Sequence variants of a minibinder against a DUF433 protein

The target was a bacterial DUF433 domain-containing protein.

Target sequence: MSAVETYVRNDEHGVMRVGSTRVMLDSVVAAFQRGDSPESILQQYPSLSLEAVYGAITYYLAHRDEVDDYLRRQEQVWDEERARNADKPDPVTERLRLLKQARDRAG

Starting binder sequence: SLEEKEVKALLKELVNNVKKLPKVDITPKEYGKLVLKSIEGKVGEEEEEELEGMDKSIREDFQNHVKELKEIMDNPKDKKLYKKILKEVIAEQ

The predicted pose of the binder on its target:
């Protein structure tokens, strides 16, 4: 196992995350592809160390085909979930509003 | 009481809302802690960066949850009650 393998792990759901944090590899790669510097990425994800940011980028560059395929699959899953939830109001928000209204009527 | 039970059930649903998306960075416990910090006005740069990194739909839900809780908490008794129950829910996650 190369040293860069220690910077990216799969969680219990198959999501690639950076080091011991919950930051997704997706997030770091997206920022990198936008042209953000590693230092800028660290400011966006302050739970990372600068070493972890560089490690995640190096991992991506060393496994580009695999990570690109992973990211494509994850985007499809995300698009399907977003479509399924489009236009649905958040039931928690609605119930909070109703509780406030009931309190206001009771005084 | 029945009101307390209803509030607790709702706040459990609130923090577990993050589970609706399997690909989220945040746990129910972490989500609840952020909601509590935001209500208390204790959101610094680290918390703002975490919020910026959240999935858009989860962040929109977060904003709505905080907004509605703050409106309920305009009443001092409700502020005390809801904060107490939210802390209990966070601890149970």
């Amino acid at each position: 196992m190369s040293a860069v393998e220690t910077y990216v792990r799969n969680d219990e759901h198959g999501v690639m995350r950076v080091g011991s944090t919950r930051v997704m590899l997706d997030s770091v790669v997206a920022a990198f592809q936008r042209g953000d510097s590693p230092e800028s990425i660290l400011q966006q994800y302050p739970s990372l160390s600068l070493e972890a940011v560089y490690g995640a980028i190096t991992y991506y560059l060393a496994h580009r085909d695999e990570v690109d395929d992973y990211l494509r699959r994850q985007e499809q899953v995300w698009d399907e979930e977003r479509a399924r939830n489009a236009d649905k109001p958040d039931p928690v928000t609605e119930r909070l509003r109703l509780l406030k209204q009931a309190r206001d009527r009771a005084g | 009481s029945l009101e307390e039970k209803e509030v607790k059930a709702l706040l459990k649903e609130l923090v577990n809302n993050v589970k609706k998306l399997p690909k989220v960075d945040i746990t129910p416990k972490e989500y609840g802690k952020l909601v509590l910090k935001s209500i208390e006005g204790k959101v610094g740069e680290e918390e703002e960066e975490e919020l910026e990194g959240m999935d858009k739909s989860i962040r929109e839900d977060f904003q709505n949850h905080v907004k509605e809780l703050k409106e309920i908490m305009d009443n001092p008794k409700d502020k005390k009650l809801y904060k107490k129950i939210l802390k209990e829910v966070i601890a149970e996650q």

Nothing here was measured: every structure and every effect on binding is a prediction.

Looking at K20->H, the predicted binding verdict was favorable, and this variant became the parent sequence. Either residue, in the binder's first helix, only grazed target E81, so local contacts do not explain the gain. Elsewhere, binder E13 and P22 came to rest against target V92 and V77, and binder E52 gained a hydrogen bond to the backbone of target S47, while binder K23 and N64 lost contacts.

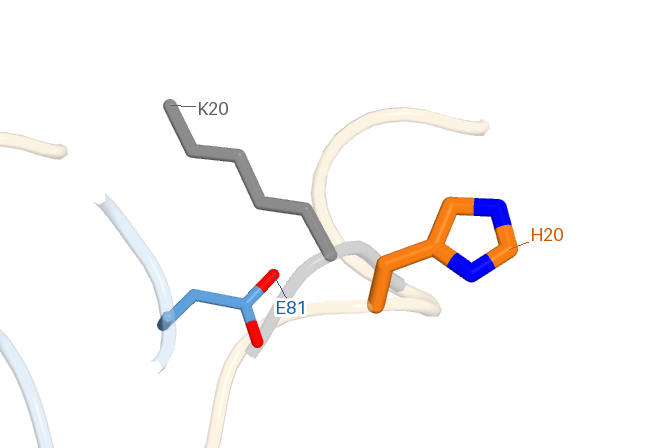
K20->H near target E81, with the old side chain gray, the new one orange and target residues blue. These views use one predicted model apiece and draw its polar contacts as dashes; the description keeps to bonds found in a majority of the models.

The computed binding call for E52->L with E68->Q was a large loss. In the parent sequence, helix 3 residue E52 lay against target Y45 and hydrogen-bonded to target S47, while E68 in helix 4 formed a salt bridge with target R97. Leucine's side chain cannot hydrogen-bond and glutamine has no charge, so either edit could be responsible. The variant had no reliable pose.

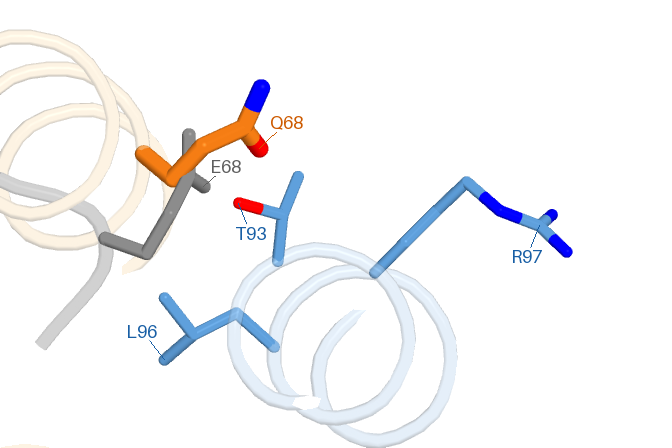
E68->Q with target T93, L96 and R97.

The binder with E50->D, E52->V and R59->K was a weaker predicted hit than the parent sequence and could not be placed with confidence. Binder E50 and R59 had only brushed target R22 and Y45, and both edits kept their charge. Suspicion therefore fell on losing the polar side chain of E52, though that edit was not isolated.

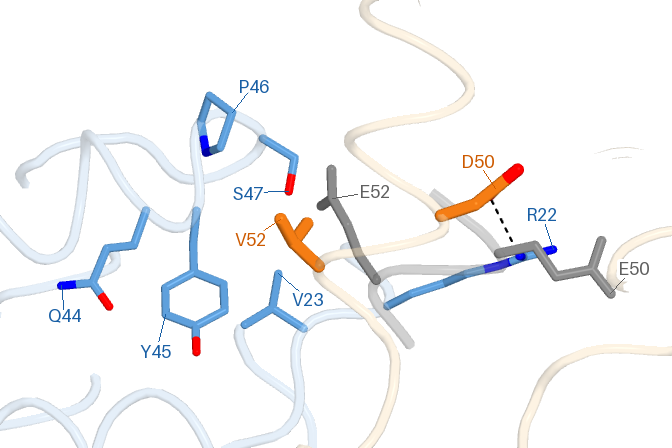
E52->V and E50->D with target R22, Y45 and S47.

When I72->W was evaluated, the resulting binder was predicted to be about as tight as the parent sequence, which was retained. Isoleucine in helix 4 had touched target L96 and K100, and tryptophan also reached L99 and R103. However, binder L10 and L69 lost their packing against target V92 and L96, so the bulkier ring may simply have traded contacts.

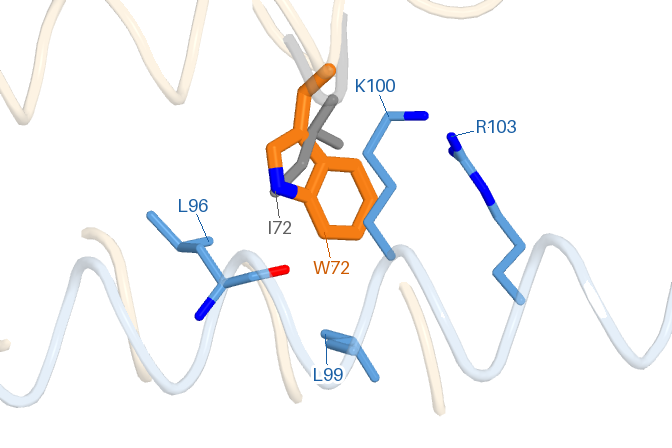
I72->W with target L96, L99, K100 and R103.

Upon L21->P, the complex was predicted to form less readily, and its geometry was uncertain. This loop leucine had rested against target W78 and E81. Proline offers less nonpolar reach and restricts the backbone, either of which could have unsettled the loop.

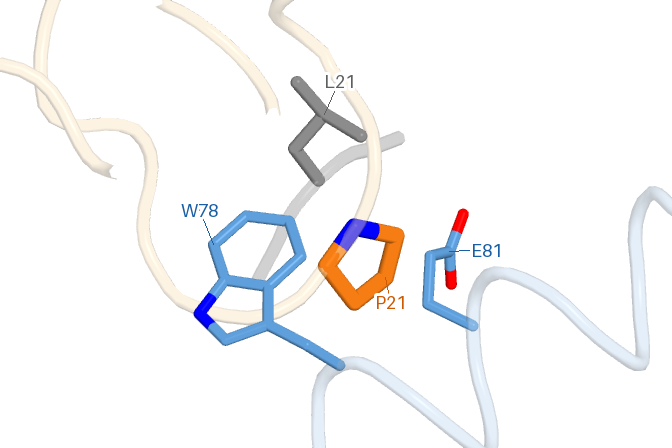
L21->P with target W78 and E81.

In comparison to the parent sequence, the binder carrying E50->D and Y82->W showed essentially no change in predicted affinity. Aspartate turned a marginal contact with target R22 into a salt bridge, and tryptophan in helix 5 settled against target L96 and L99, which tyrosine had scarcely reached. The closer contacts brought no evident benefit, and neither edit was kept.

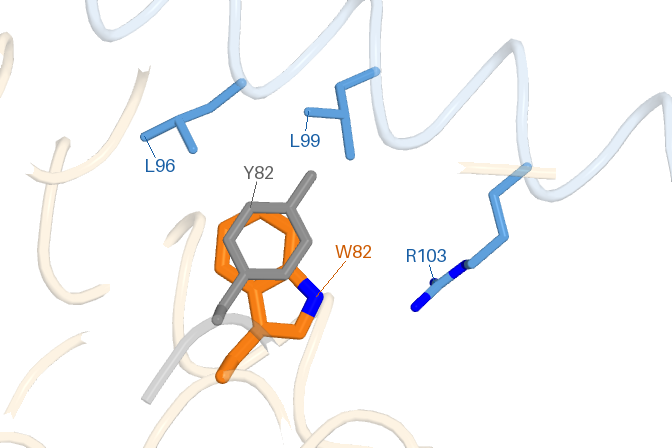
Y82->W with target L96, L99 and R103.

Looking at E52->L, N64->L and I72->D, the predicted verdict was strongly unfavorable, with no dependable pose. Binder N64 had only skimmed target T93. The other edits looked costlier: one removed the glutamate that bonded to target S47, and the other put a charge where isoleucine had covered target L96.

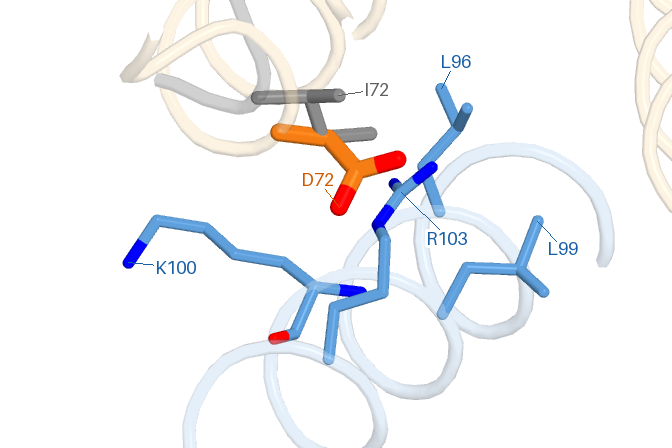
I72->D with target L96, L99, K100 and R103.

The computed binding call for I72->K alone was a loss, and the binder's placement was unclear. Lysine would bring a positive charge beside target L96, K100 and R103. Since tryptophan had been tolerated, this position appeared to prefer a nonpolar side chain.

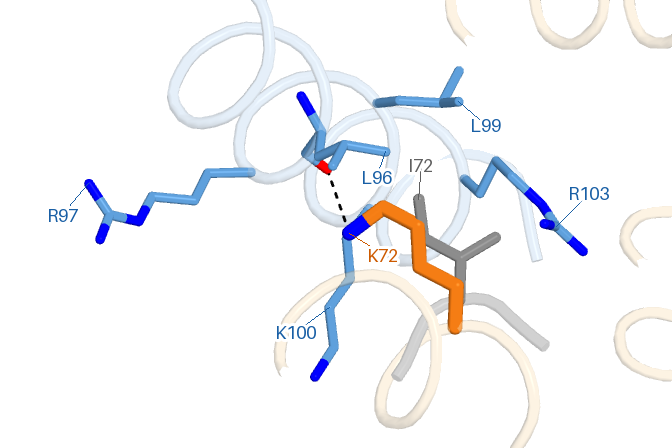
I72->K with target L96, R97, K100 and R103.

The binder with G53->E and Y82->V was a weaker predicted hit than the parent sequence and lacked a trustworthy pose. The backbone of G53, in helix 3, had hydrogen-bonded to target R17, an approach that may leave little room for a side chain. Binder Y82 had little contact with the target, but its replacement could also have mattered.

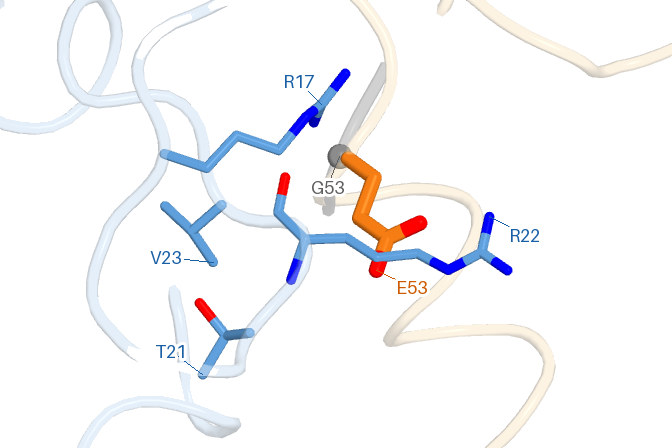
G53->E with target R17, T21, R22 and V23.

When D25->P and G53->E were evaluated together, the result was a looser predicted binder with no settled placement. Binder loop residue D25 had hydrogen-bonded to target H13 while lying near the acidic D11 and E12 of the target. Any relief of that repulsion was apparently outweighed by the lost bond, a stiffer loop or the replacement of glycine.

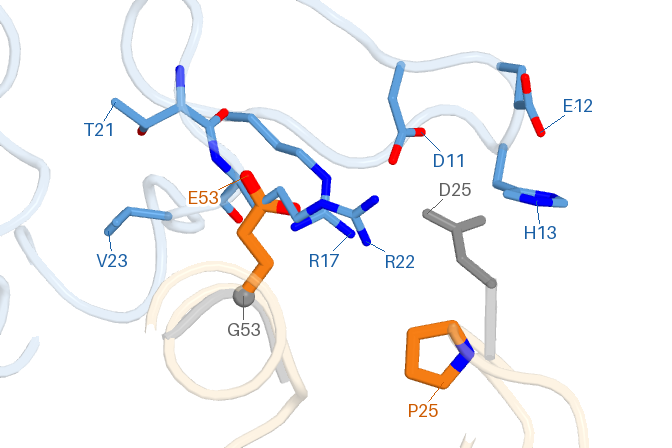
D25->P and G53->E with target D11, E12, H13 and R17.

Upon E50->D, I58->P and D61->R, the complex was predicted to form about as readily, and the parent sequence stood. Binder D50 again paired with target R22. In helix 4, proline kept isoleucine's contact with target W78, and arginine lay against target D90, replacing a like-charge pairing. Proline's cost to a helix may have offset the better electrostatics.

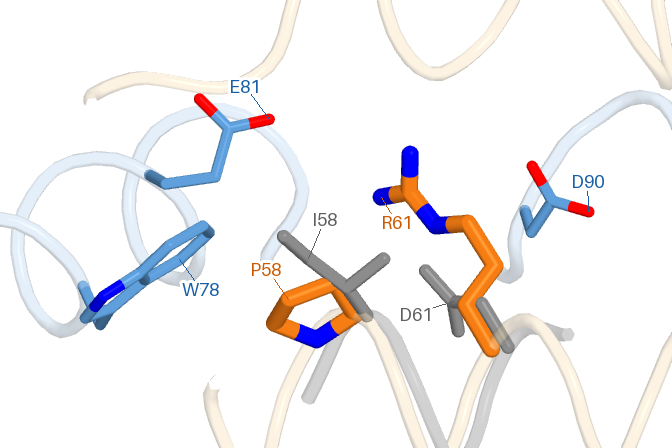
D61->R and I58->P with target W78, E81 and D90.

In comparison to the parent sequence, the binder carrying D55->P showed a gain in predicted affinity, and the edit was carried forward. The loop aspartate had touched target W78, whereas proline touched both W78 and M24. A nonpolar ring plausibly suited these hydrophobic residues better than a carboxylate, and it may also have steadied the loop.

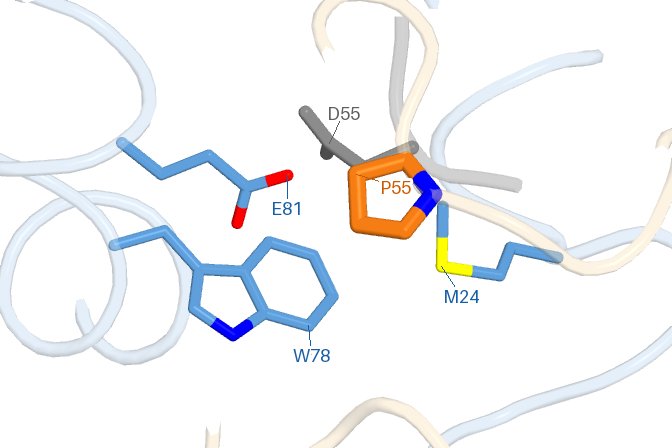
D55->P with target M24, W78 and E81.

Looking at L21->P with K23->R, the predicted verdict was strongly unfavorable, and no convincing pose emerged. Both loop residues made only glancing contacts in the new parent sequence, so lost packing explained little. Proline at 21 had already been harmful alone, which suggested a problem of loop shape.

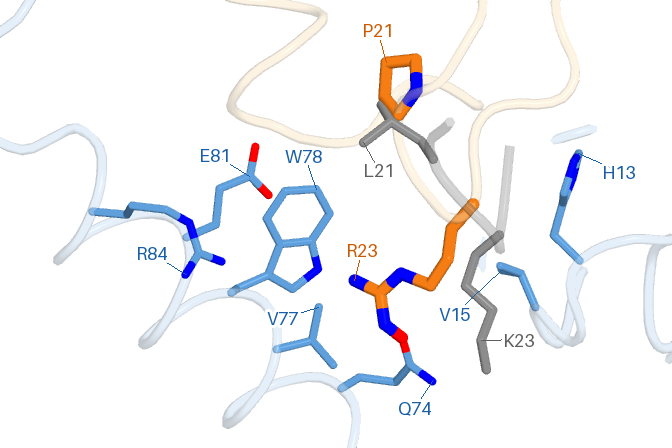
K23->R and L21->P with target V15, Q74, W78 and E81.

The computed binding call for E52->K was a large loss, leaving the pose unresolved. This edit isolated the glutamate that met target Y45 and hydrogen-bonded to the side chain and backbone of target S47. Lysine, like the leucine and valine tried earlier, has no side-chain acceptor, a likely common cause.

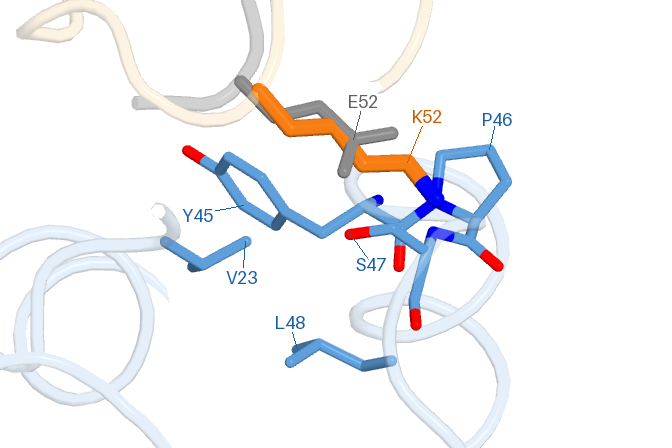
E52->K with target Y45, P46 and S47.

The binder with G53->E, H65->D and N75->D was a far weaker predicted hit than the parent sequence, with no reliable placement. Besides losing the glycine beside target R17, it put an acid where H65, in helix 4, had hydrogen-bonded to target D90 and touched V92, inviting repulsion. Binder loop residue N75 had leaned on target R103. The individual effects could not be separated.

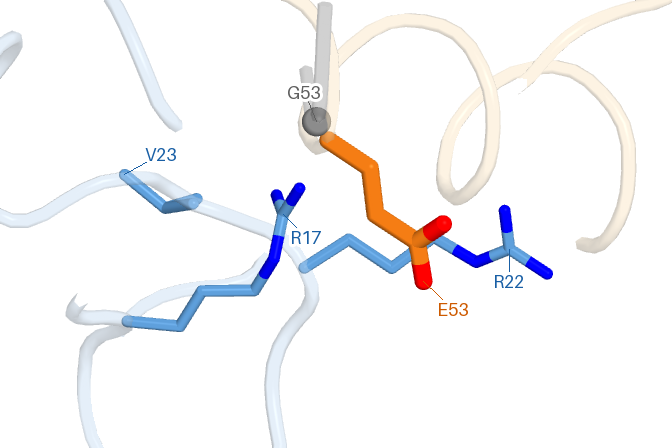
G53->E with target R17, R22 and V23.

When K23->F, E50->L and S57->E were evaluated, the result was a tighter predicted binder, which became the parent sequence. Where lysine had made only fleeting contact, phenylalanine nestled among target V15, Q74, V77 and W78, a largely nonpolar patch suited to an aromatic ring. Binder L50 lay along target R22, and E57 in helix 4 touched and hydrogen-bonded to target W78, where serine had had no steady partner. The edits shared the credit, and the gain came although binder H65 lost its contacts.

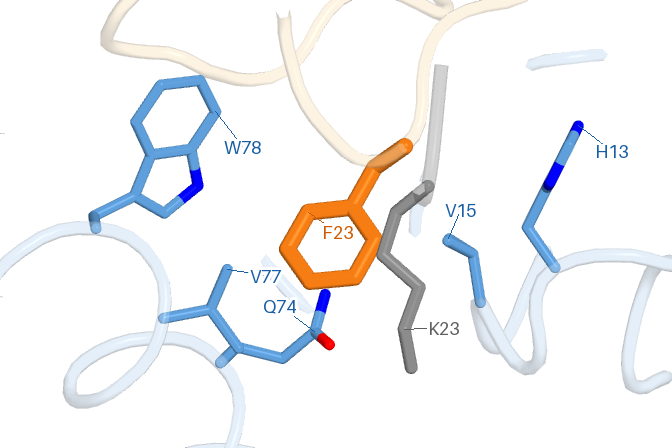
K23->F with target V15, Q74, V77 and W78.

Upon H20->K and D61->I, the complex was predicted to form more readily, and both edits were kept. Position 20 returned to lysine and still hardly reached target E81. Isoleucine lay against target D90, where aspartate had made no steady contact, and binder D25 gained salt bridges to target R17 and R22. Removing an acid near target D90 was a plausible contributor, but it was never tested alone.

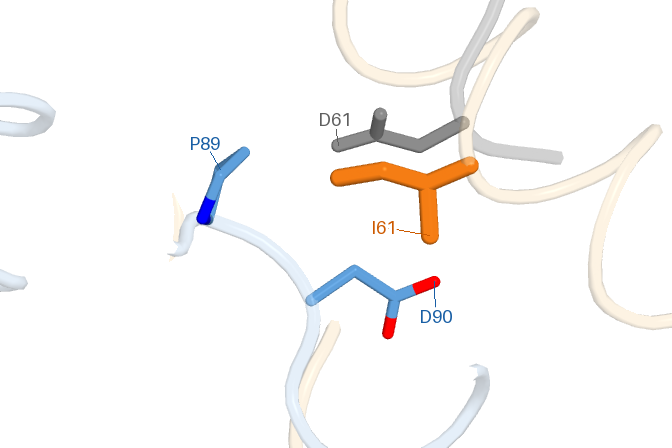
D61->I with target P89 and D90.

In comparison to the parent sequence, the binder carrying E13->K and L69->E showed a large loss of predicted affinity. The charge reversal in helix 1 removed a salt bridge to target R95, and glutamate in helix 4 gave up leucine's hydrophobic contact with target L96. Binder E68 and E71 also let go of target R97 and K100, suggesting that the disruption spread along the helix.

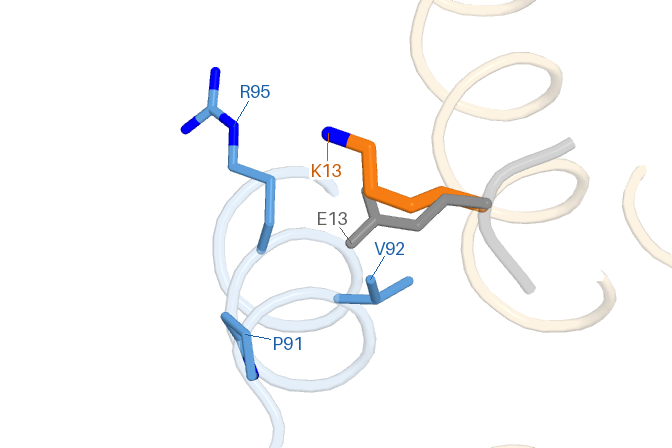
E13->K with target P91, V92 and R95.

The best design overall carried K23->F, E50->L, D55->P, S57->E and D61->I, and its predicted binding was far better than that of the starting binder.

Final binder sequence: SLEEKEVKALLKELVNNVKKLPFVDITPKEYGKLVLKSIEGKVGEEEEELLEGMPKEIREIFQNHVKELKEIMDNPKDKKLYKKILKEVIAEQ

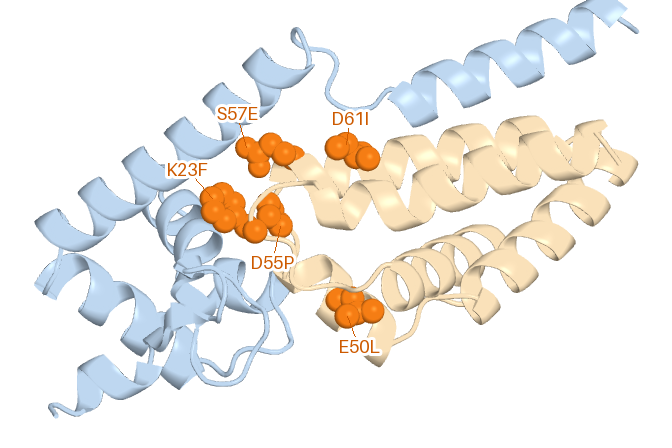
The final complex, with the target pale blue, the binder pale orange and side chains that differ from the start as orange spheres.

Along the target helix from V92 to R103, the predictions favored nonpolar packing flanked by acids. Binder L10, L14, L69 and I72 covered target V92 and L96, while binder E13 paired with target R95, binder E68 with target R97, and binder D74 and D78 with target R103. Beside target D90, the best design held an uncharged I61, and binder H65 had regained its hydrogen bond.

Around target W78, the predictions favored hydrophobic side chains: proline at binder position 55 and, as part of a combined variant, phenylalanine at 23. They also favored keeping glutamate at 52 for target S47 and, less certainly, glycine at 53 and aspartate at 25 near target R17 and R22. They disfavored replacing binder E52, proline at 21 and charge at 72, as well as combinations that put lysine at 13 or an acid at 65 or 69. Extra aromatic bulk at 72 or 82 brought no predicted advantage.